User: The target is a bacterial protein annotated as Pathogenicity locus: MNNLKEYGKRQKQENSSGSQDLQTVPGIGKRIAQHLNAIGIYCVDDLKGRDPEELYSMDCIQKGFTEDRCELYVFRCAVYYAEHEEHDPEKLKWWYWKDKE
The starting binder is an antibody Fv: VH: DVQLQESGPSLVKPSQTLSLTCSVTGDSVTNQIWSWIRKFPGNRLEYMGYVSTTGKTYYNPSLKSRISITRDTSKNQYYLDLNSVTTEDTATYYCANLEGQYWGQGTLVTVSA VL: DIVLTQSPATLSVTPGNSVSLSCRASQSILNMLHWYQQKSHESPRLLIKATSTLESGIPSRFSGSGSGTDFTLSINSVETEDFGMYFCQQYRQFPLTFGGGTKLEIK

The two are predicted to dock like this:
Amino acid sequence: MNNLKEYGKRQKQENSSGSQDLQTVPGIGKRIAQHLNAIGIYCVDDLKGRDPEELYSMDCIQKGFTEDRCELYVFRCAVYYAEHEEHDPEKLKWWYWKDKE
Amino acid sequence: DVQLQESGPSLVKPSQTLSLTCSVTGDSVTNQIWSWIRKFPGNRLEYMGYVSTTGKTYYNPSLKSRISITRDTSKNQYYLDLNSVTTEDTATYYCANLEGQYWGQGTLVTVSA
Amino acid sequence: DIVLTQSPATLSVTPGNSVSLSCRASQSILNMLHWYQQKSHESPRLLIKATSTLESGIPSRFSGSGSGTDFTLSINSVETEDFGMYFCQQYRQFPLTFGGGTKLEIK
């Protein structure tokens, strides 16, 4: 009997539908998720409506130094990810969000 | 050993544009986020805005469309332009990095007829 | 805009005594608060990052605490070089804002 196993799956699915874990976002690993937590971003929904430049600036202030620009590109991707239910596969690559020359 | 130095006029007439330069040494102007901050008589500090590592700007809404922050990577400088000044813009102006670790010495700008 | 209210406006202290300076935010800023010192004729100097992290080169007699809306800068055994203005600054929300300052002066 797998009742406990099935019950646990339903609980996780219901909980995750409203507050998706940051590490599900392409380019957000453990370290970047911790950086976002430090500036008040705890789940994917917290990224909706945010300005990636302001998030990057807050993170730099929190640490006391200017972060690698790749983190800004990851934040741009993350906000796009959070604001759309369906995603263009090319826009899920954080390097898509680099500044163009 | 990052160093910042403000330069520009100490006296500006009302309705003119206040223009200041921050010279950056010890780091490239593209490697940090650079800010302008001002201190009014009476010790009130106001964060004016910044230019990011990508050249994007943020401006305090209190300054509306009067403020412009730009940079010149070949001179390793960034700039403040504040349009249509009044006597209420009299302050000491500082350049600083966003994180607040490096500050210029400050320059007093008086707006007076 | 997030308003930071510092108290007292002026604090008189005899060197060697300890003091606490208050900064209160109009809404929660988590721990996203910096403390600056500004002596006469000098630029602001960053003392404490993120409520409690001492900036490199700052004496250990400085410490910070608090969270949410109530924050404290503590100076154990005040030294003569500590007199001047102290400002708190939040970065939880743009525009970044500063408190009105506390003047620390000799009694």
How does it sit on the target?

Reply: Structures and binding outcomes here are all computed, not measured. Numbering is sequential along each chain; H: and L: mark the binder's heavy and light chains, and unprefixed residues are the target's.

The Fv covers a helical stretch containing E53, E54, S57 and I61. H:L98, L:H34, L:Y91 and L:L96 surround I61, while L:F94 rests against E54 and M58. CDR-H2 reaches R69 and D99, and CDR-H3 meets the loop from G64 to T66. This design is the first baseline.

User: How does L:F94K, in CDR-L3, alter recognition of the target?

Reply: Predicted recognition worsens sharply. Lysine forms a salt bridge with E54 but gives up the ring's packing against E54 and M58. The pose shifts, and the heavy chain trades contacts with Y56, S57 and R69 for ones with E53 and E54. An exposed charge pair seems a poor substitute for the ring.

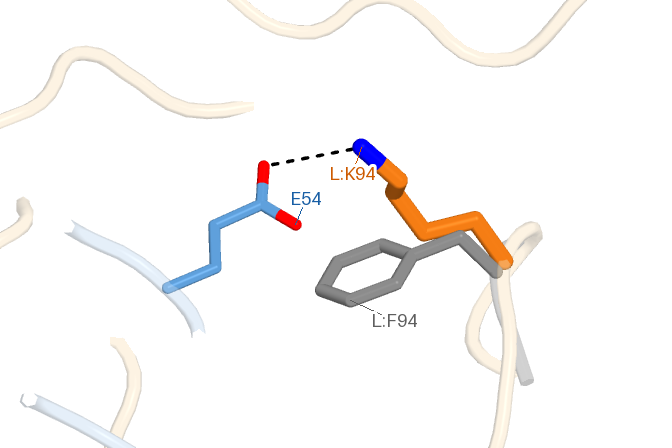
L:F94K beside E54, with the old binder laid onto the new pose, the old side chain gray, the new one orange and target residues blue. Each close-up shows one of several predicted models, with close polar atoms joined by dashes; the text goes by what most predictions agree on, which may be fewer bonds.

User: Estimate whether L:Y91G, in the same loop, improves, impairs or maintains binding.

Reply: It likely impairs binding severely. Tyrosine lies against I61 and Q62 and hydrogen-bonds to Q62. Glycine has no side chain to do either, and the model cannot place this variant reliably.

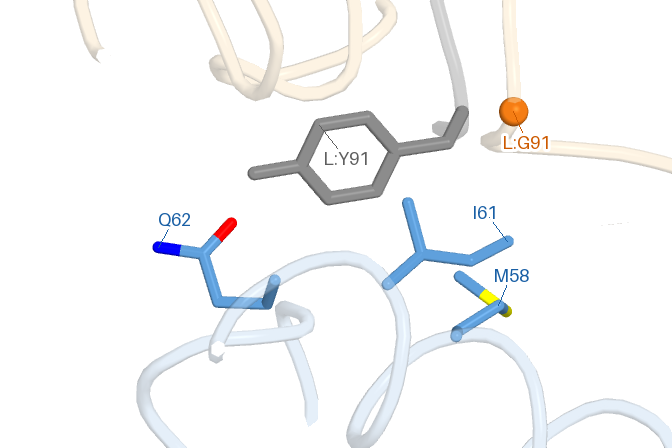
L:Y91G with M58, I61 and Q62.

User: Does L:L30N, in CDR-L1, do anything to binding at all?

Reply: Yes, it is predicted to weaken it. Leucine grazes I39, G40 and Y42; asparagine grazes only G40 and Y42. A polar amide may suit this edge less well, though such faint contacts explain little.

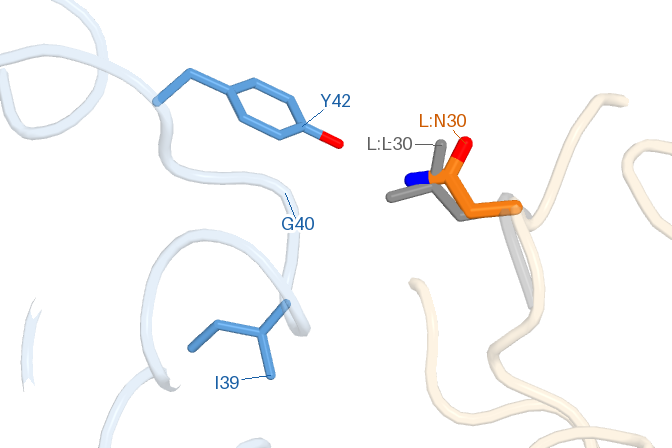
L:L30N near I39, G40 and Y42.

User: What does H:E99A, in CDR-H3, do to recognition?

Reply: Predicted recognition improves, and this variant becomes the baseline. Glutamate contacts C60, G64 and F65 and hydrogen-bonds to T66; alanine keeps only G64 and F65. However, H:Q32 now bonds to T66, and H:I33 reaches S57 and C60. Removing a bulky charge that is costly to bury may let the neighbours settle closer.

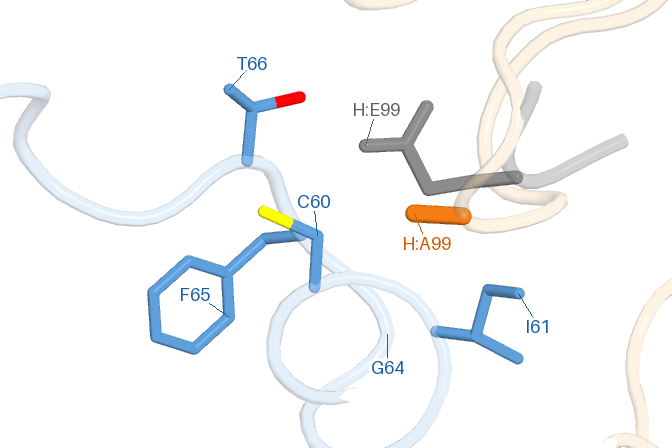
H:E99A with C60, G64, F65 and T66.

User: What is your estimate for L:F94Y?

Reply: It likely maintains binding, so the baseline keeps phenylalanine. Tyrosine preserves the packing against E54 and M58 and adds a hydrogen bond to S57. That bond may only repay the cost of taking the hydroxyl out of water.

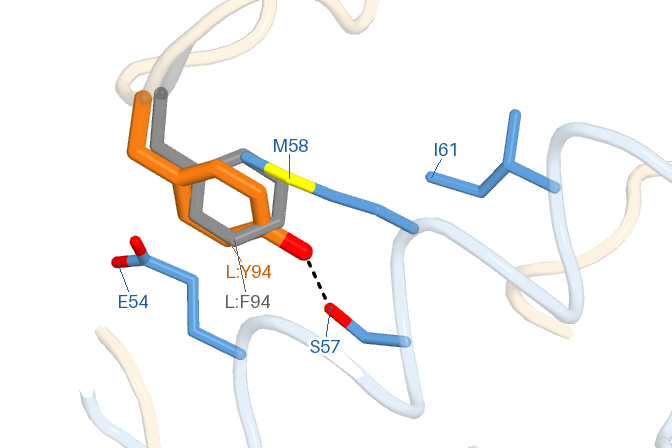
L:F94Y with E54, S57 and M58.

User: Does combining L:L30N with L:E55Q, in CDR-L2, affect binding?

Reply: Yes, it greatly weakens predicted binding. L:N30 loses the leucine's light touch on G40 and Y42, and H:T54 leaves D99. Neither residue at L:55 contacts the target consistently. L:L30N was already unfavorable alone, but the contacts do not explain a drop this large.

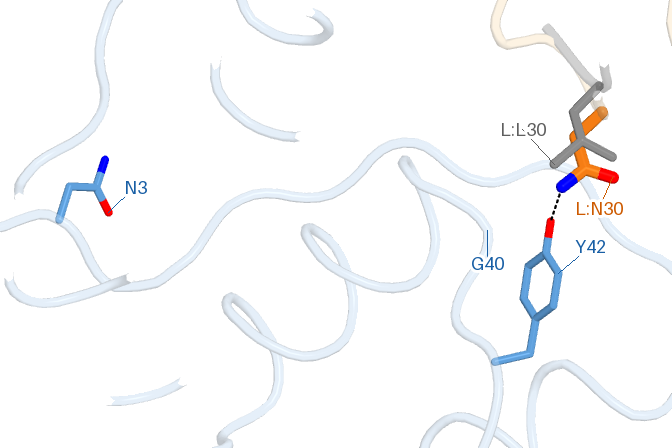
L:L30N near G40 and Y42.

User: How do L:Y91F and L:F94M together alter recognition?

Reply: Predicted recognition is much worse. L:F91 still lies against I61 and Q62 but lacks the hydroxyl that bonds to Q62. Flexible L:M94 only brushes E54, where the ring covered E54 and M58. Either loss could be responsible.

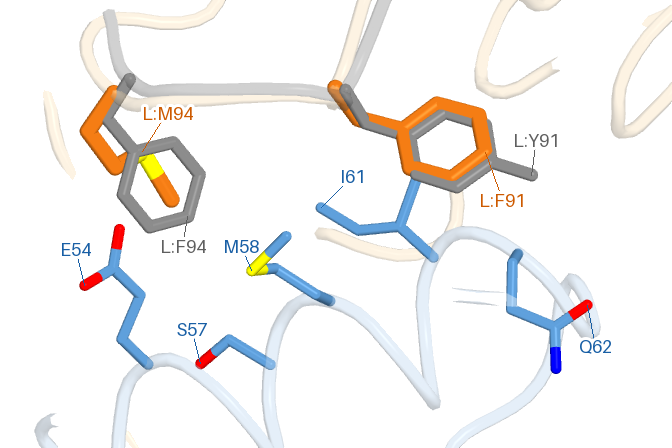
L:Y91F and L:F94M with E54, M58, I61 and Q62.

User: Would L:F94D with L:L96T, both in CDR-L3, improve, impair or maintain binding?

Reply: They likely impair it heavily. Aspartate replaces the ring's packing with a negative charge next to E54, and the shorter, polar threonine loses leucine's contact with I61. Repulsion and lost hydrophobic cover probably both contribute.

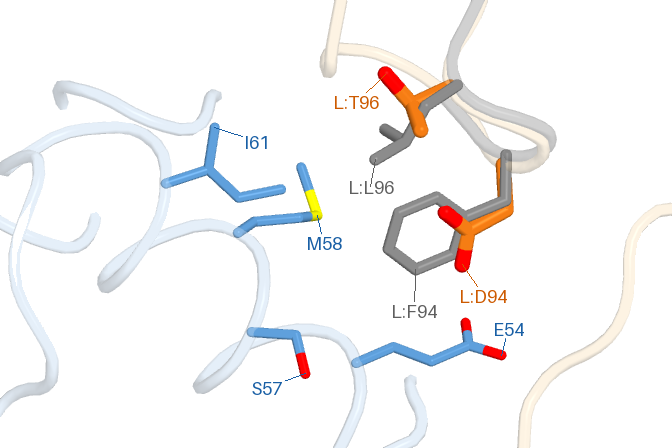
L:F94D and L:L96T with E54, M58 and I61.

User: Do H:T53H, in CDR-H2, and H:L98I, in CDR-H3, make any difference?

Reply: Yes, they strengthen predicted binding, and both join the baseline. Threonine hydrogen-bonds to R69; histidine instead leans against it and bonds to D99. Isoleucine retains leucine's contacts with S57 and I61. Elsewhere, H:Q32 gains packing against T66, while H:Q101 loses its bond to the G64 backbone. Histidine's longer reach may help, but neither mutation is tested alone.

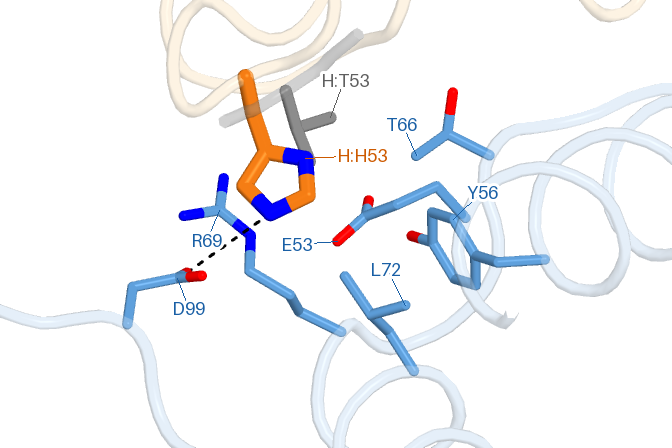
H:T53H with Y56, R69 and D99.

User: How is recognition altered by H:T54D, in CDR-H2, plus L:L96F?

Reply: It worsens markedly in the prediction. Aspartate gives up threonine's contact with D99 and forms a salt bridge with R76, but also sits near negatively charged E53. L:F96 still meets I61, yet H:I98 loses S57 and L:F94 loses E54. Repulsion, crowding by the larger ring, or both may be at work.

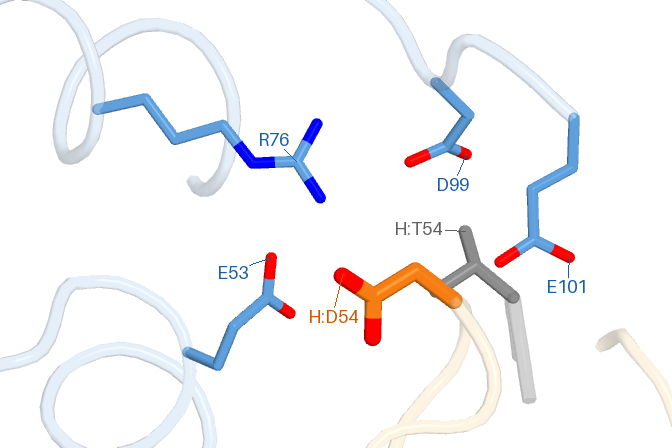
H:T54D with E53, R76 and D99.

User: Estimate the effect of H:T54H on binding.

Reply: It likely impairs binding substantially. Histidine loses the D99 contact and only skims E53, while H:I98 comes away from S57. Both replacements tried here give up D99, suggesting that compact, neutral threonine fits this spot better.

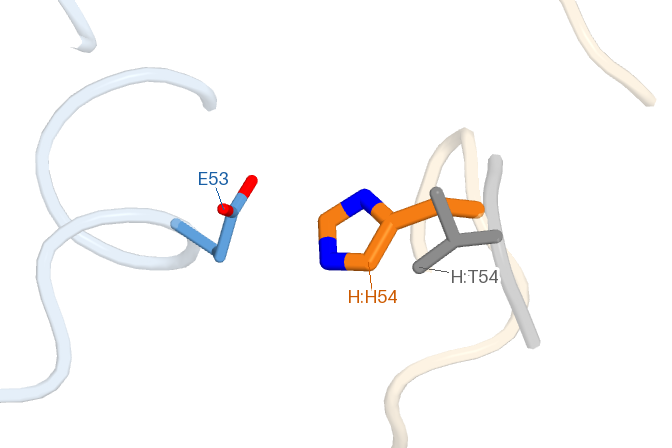
H:T54H near E53, with the old binder laid onto the new pose.

User: Does H:I33F, in CDR-H1, together with L:F94Y do anything to binding?

Reply: Yes, the pair is predicted to strengthen it and is carried forward. H:F33 keeps isoleucine's contacts with Y56 and S57 and extends to E53. L:Y94 lies against E54 and M58 and hydrogen-bonds to S57, which phenylalanine merely touched. L:F94Y was neutral earlier, hinting that the broad ring at H:33 matters, but the baseline has since changed and the two may cooperate.

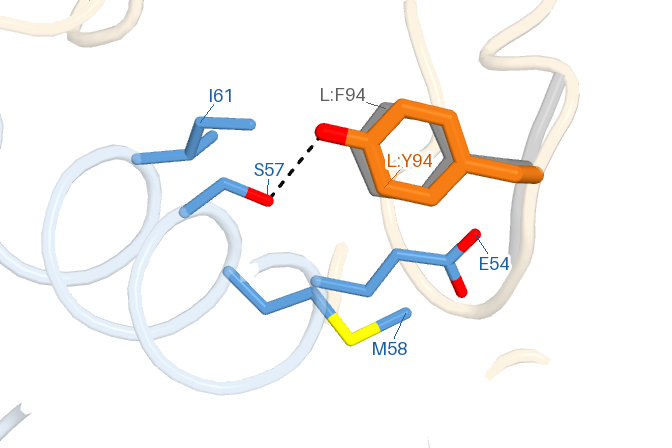
L:F94Y with E54, S57 and M58.

User: How do L:Y91W and L:R92V, neighbours in CDR-L3, change recognition?

Reply: Predicted recognition deteriorates steeply. Tryptophan keeps the packing against I61 and Q62 but loses the hydrogen bond to Q62. Valine removes a positive charge near R50 and just brushes M58. Relieving that repulsion might be expected to help, so the lost bond or tryptophan's bulk is the likelier cause, though neither mutation is isolated.

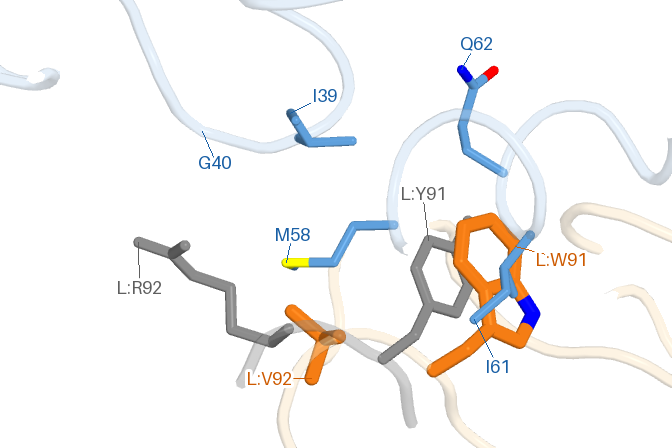
L:Y91W and L:R92V with M58, I61 and Q62.

User: What is your estimate for H:I98S with L:Y94L?

Reply: They likely impair binding badly. Serine keeps I61 but loses S57; leucine keeps M58 but loses E54 and the bond to S57. The pose shifts, with H:F33 reaching C60, I61 and T66 while H:Q32 releases T66 and H:T30 releases R69. The smaller side chains probably leave the helix poorly supported.

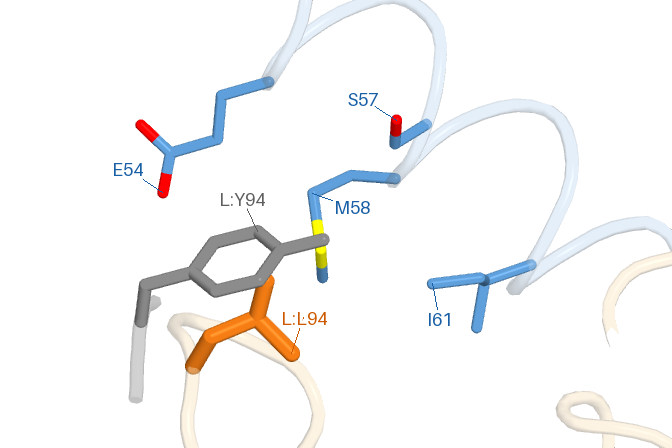
L:Y94L with E54, S57 and M58.

User: Does L:H34M, in CDR-L1, affect binding at all?

Reply: Yes, predicted binding weakens. Methionine still contacts I61 but cannot reproduce histidine's hydrogen bond to its backbone. The light chain picks up M58 and Q62 contacts, while H:Q32 loses T66 and H:I98 loses S57. The backbone bond may help hold the Fv in register.

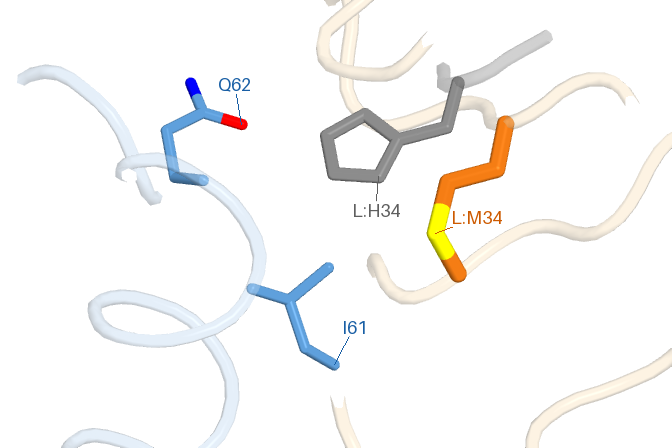
L:H34M with I61 and Q62.

User: What happens to recognition with H:Q101R, in CDR-H3, and L:Y91H?

Reply: It is predicted to worsen. Arginine keeps the bond to the G64 backbone but loses glutamine's packing against G64 and F65. Histidine preserves tyrosine's contacts, including the Q62 bond. The drop is milder than in the other L:91 variants, consistent with that bond mattering, though the accompanying mutations differ.

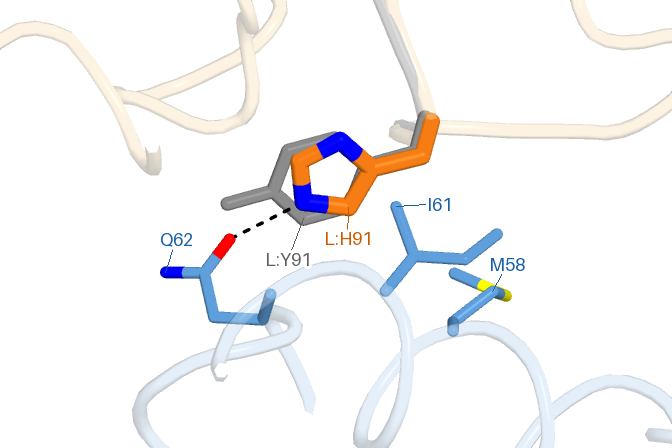
L:Y91H with M58, I61 and Q62.

User: Would H:Y58G, in CDR-H2, with the framework mutation L:K49Y improve, impair or maintain binding?

Reply: They likely impair it severely. In the baseline, H:Y58 grazes E54 and L:K49 hydrogen-bonds to the K63 backbone. The variant has no dependable modelled placement, so its contacts are unknown. Glycine could loosen CDR-H2, or tyrosine could crowd the target.

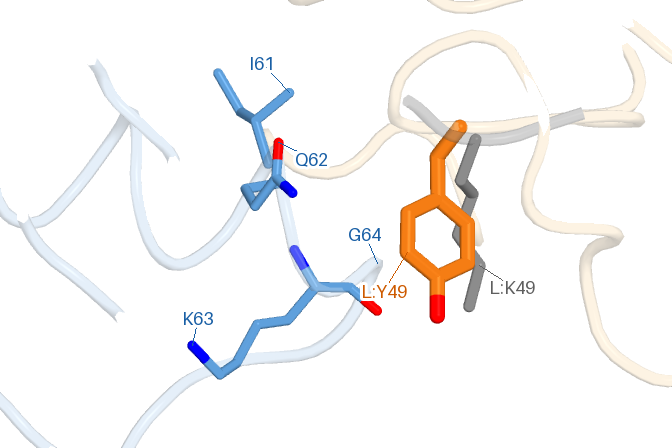
L:K49Y near Q62, K63 and G64, with the variant laid onto the earlier design's pose.

User: Which design comes out best overall?

Reply: The one carrying H:I33F, H:T53H, H:L98I, H:E99A and L:F94Y. Its predicted binding is far better than the start's, and its interface is modelled with confidence.

Its sequence is: VH: DVQLQESGPSLVKPSQTLSLTCSVTGDSVTNQFWSWIRKFPGNRLEYMGYVSHTGKTYYNPSLKSRISITRDTSKNQYYLDLNSVTTEDTATYYCANIAGQYWGQGTLVTVSA VL: DIVLTQSPATLSVTPGNSVSLSCRASQSILNMLHWYQQKSHESPRLLIKATSTLESGIPSRFSGSGSGTDFTLSINSVETEDFGMYFCQQYRQYPLTFGGGTKLEIK

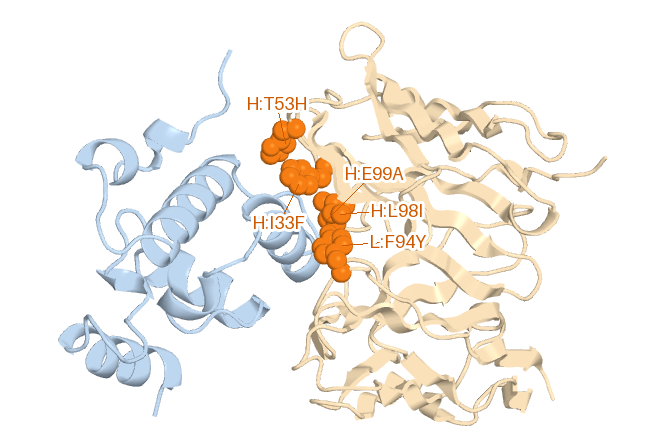
The whole final complex, with the target pale blue, the binder pale orange and the side chains that differ from the start as orange spheres.

User: What does this target want from a binder?

Reply: The predictions favor close hydrophobic cover around I61, held by well-placed hydrogen bonds. That means aliphatic side chains at H:98 and L:96, histidine at L:34 for the I61 backbone, and tyrosine at L:91 to both pack and bond to Q62.

Along the helix from E53 to M58, they favor aromatic rings: phenylalanine at H:33, and tyrosine or phenylalanine at L:94. The loop from G64 to T66 suits a small, uncharged residue at H:99, with H:Q32 and H:Q101 supplying hydrogen bonds. In the best design, H:H53 lies against Y56 and R69, H:T54 meets D99, and H:K56 forms salt bridges with D51 and E53. Some of these preferences rest only on paired mutations.

The predictions argue against removing the ring at L:94, losing the bond to Q62, making L:30 polar, or putting acidic residues beside E53 and E54. A new salt bridge is no guarantee either: both variants that form one at the mutated position lose packing and are predicted to bind far worse.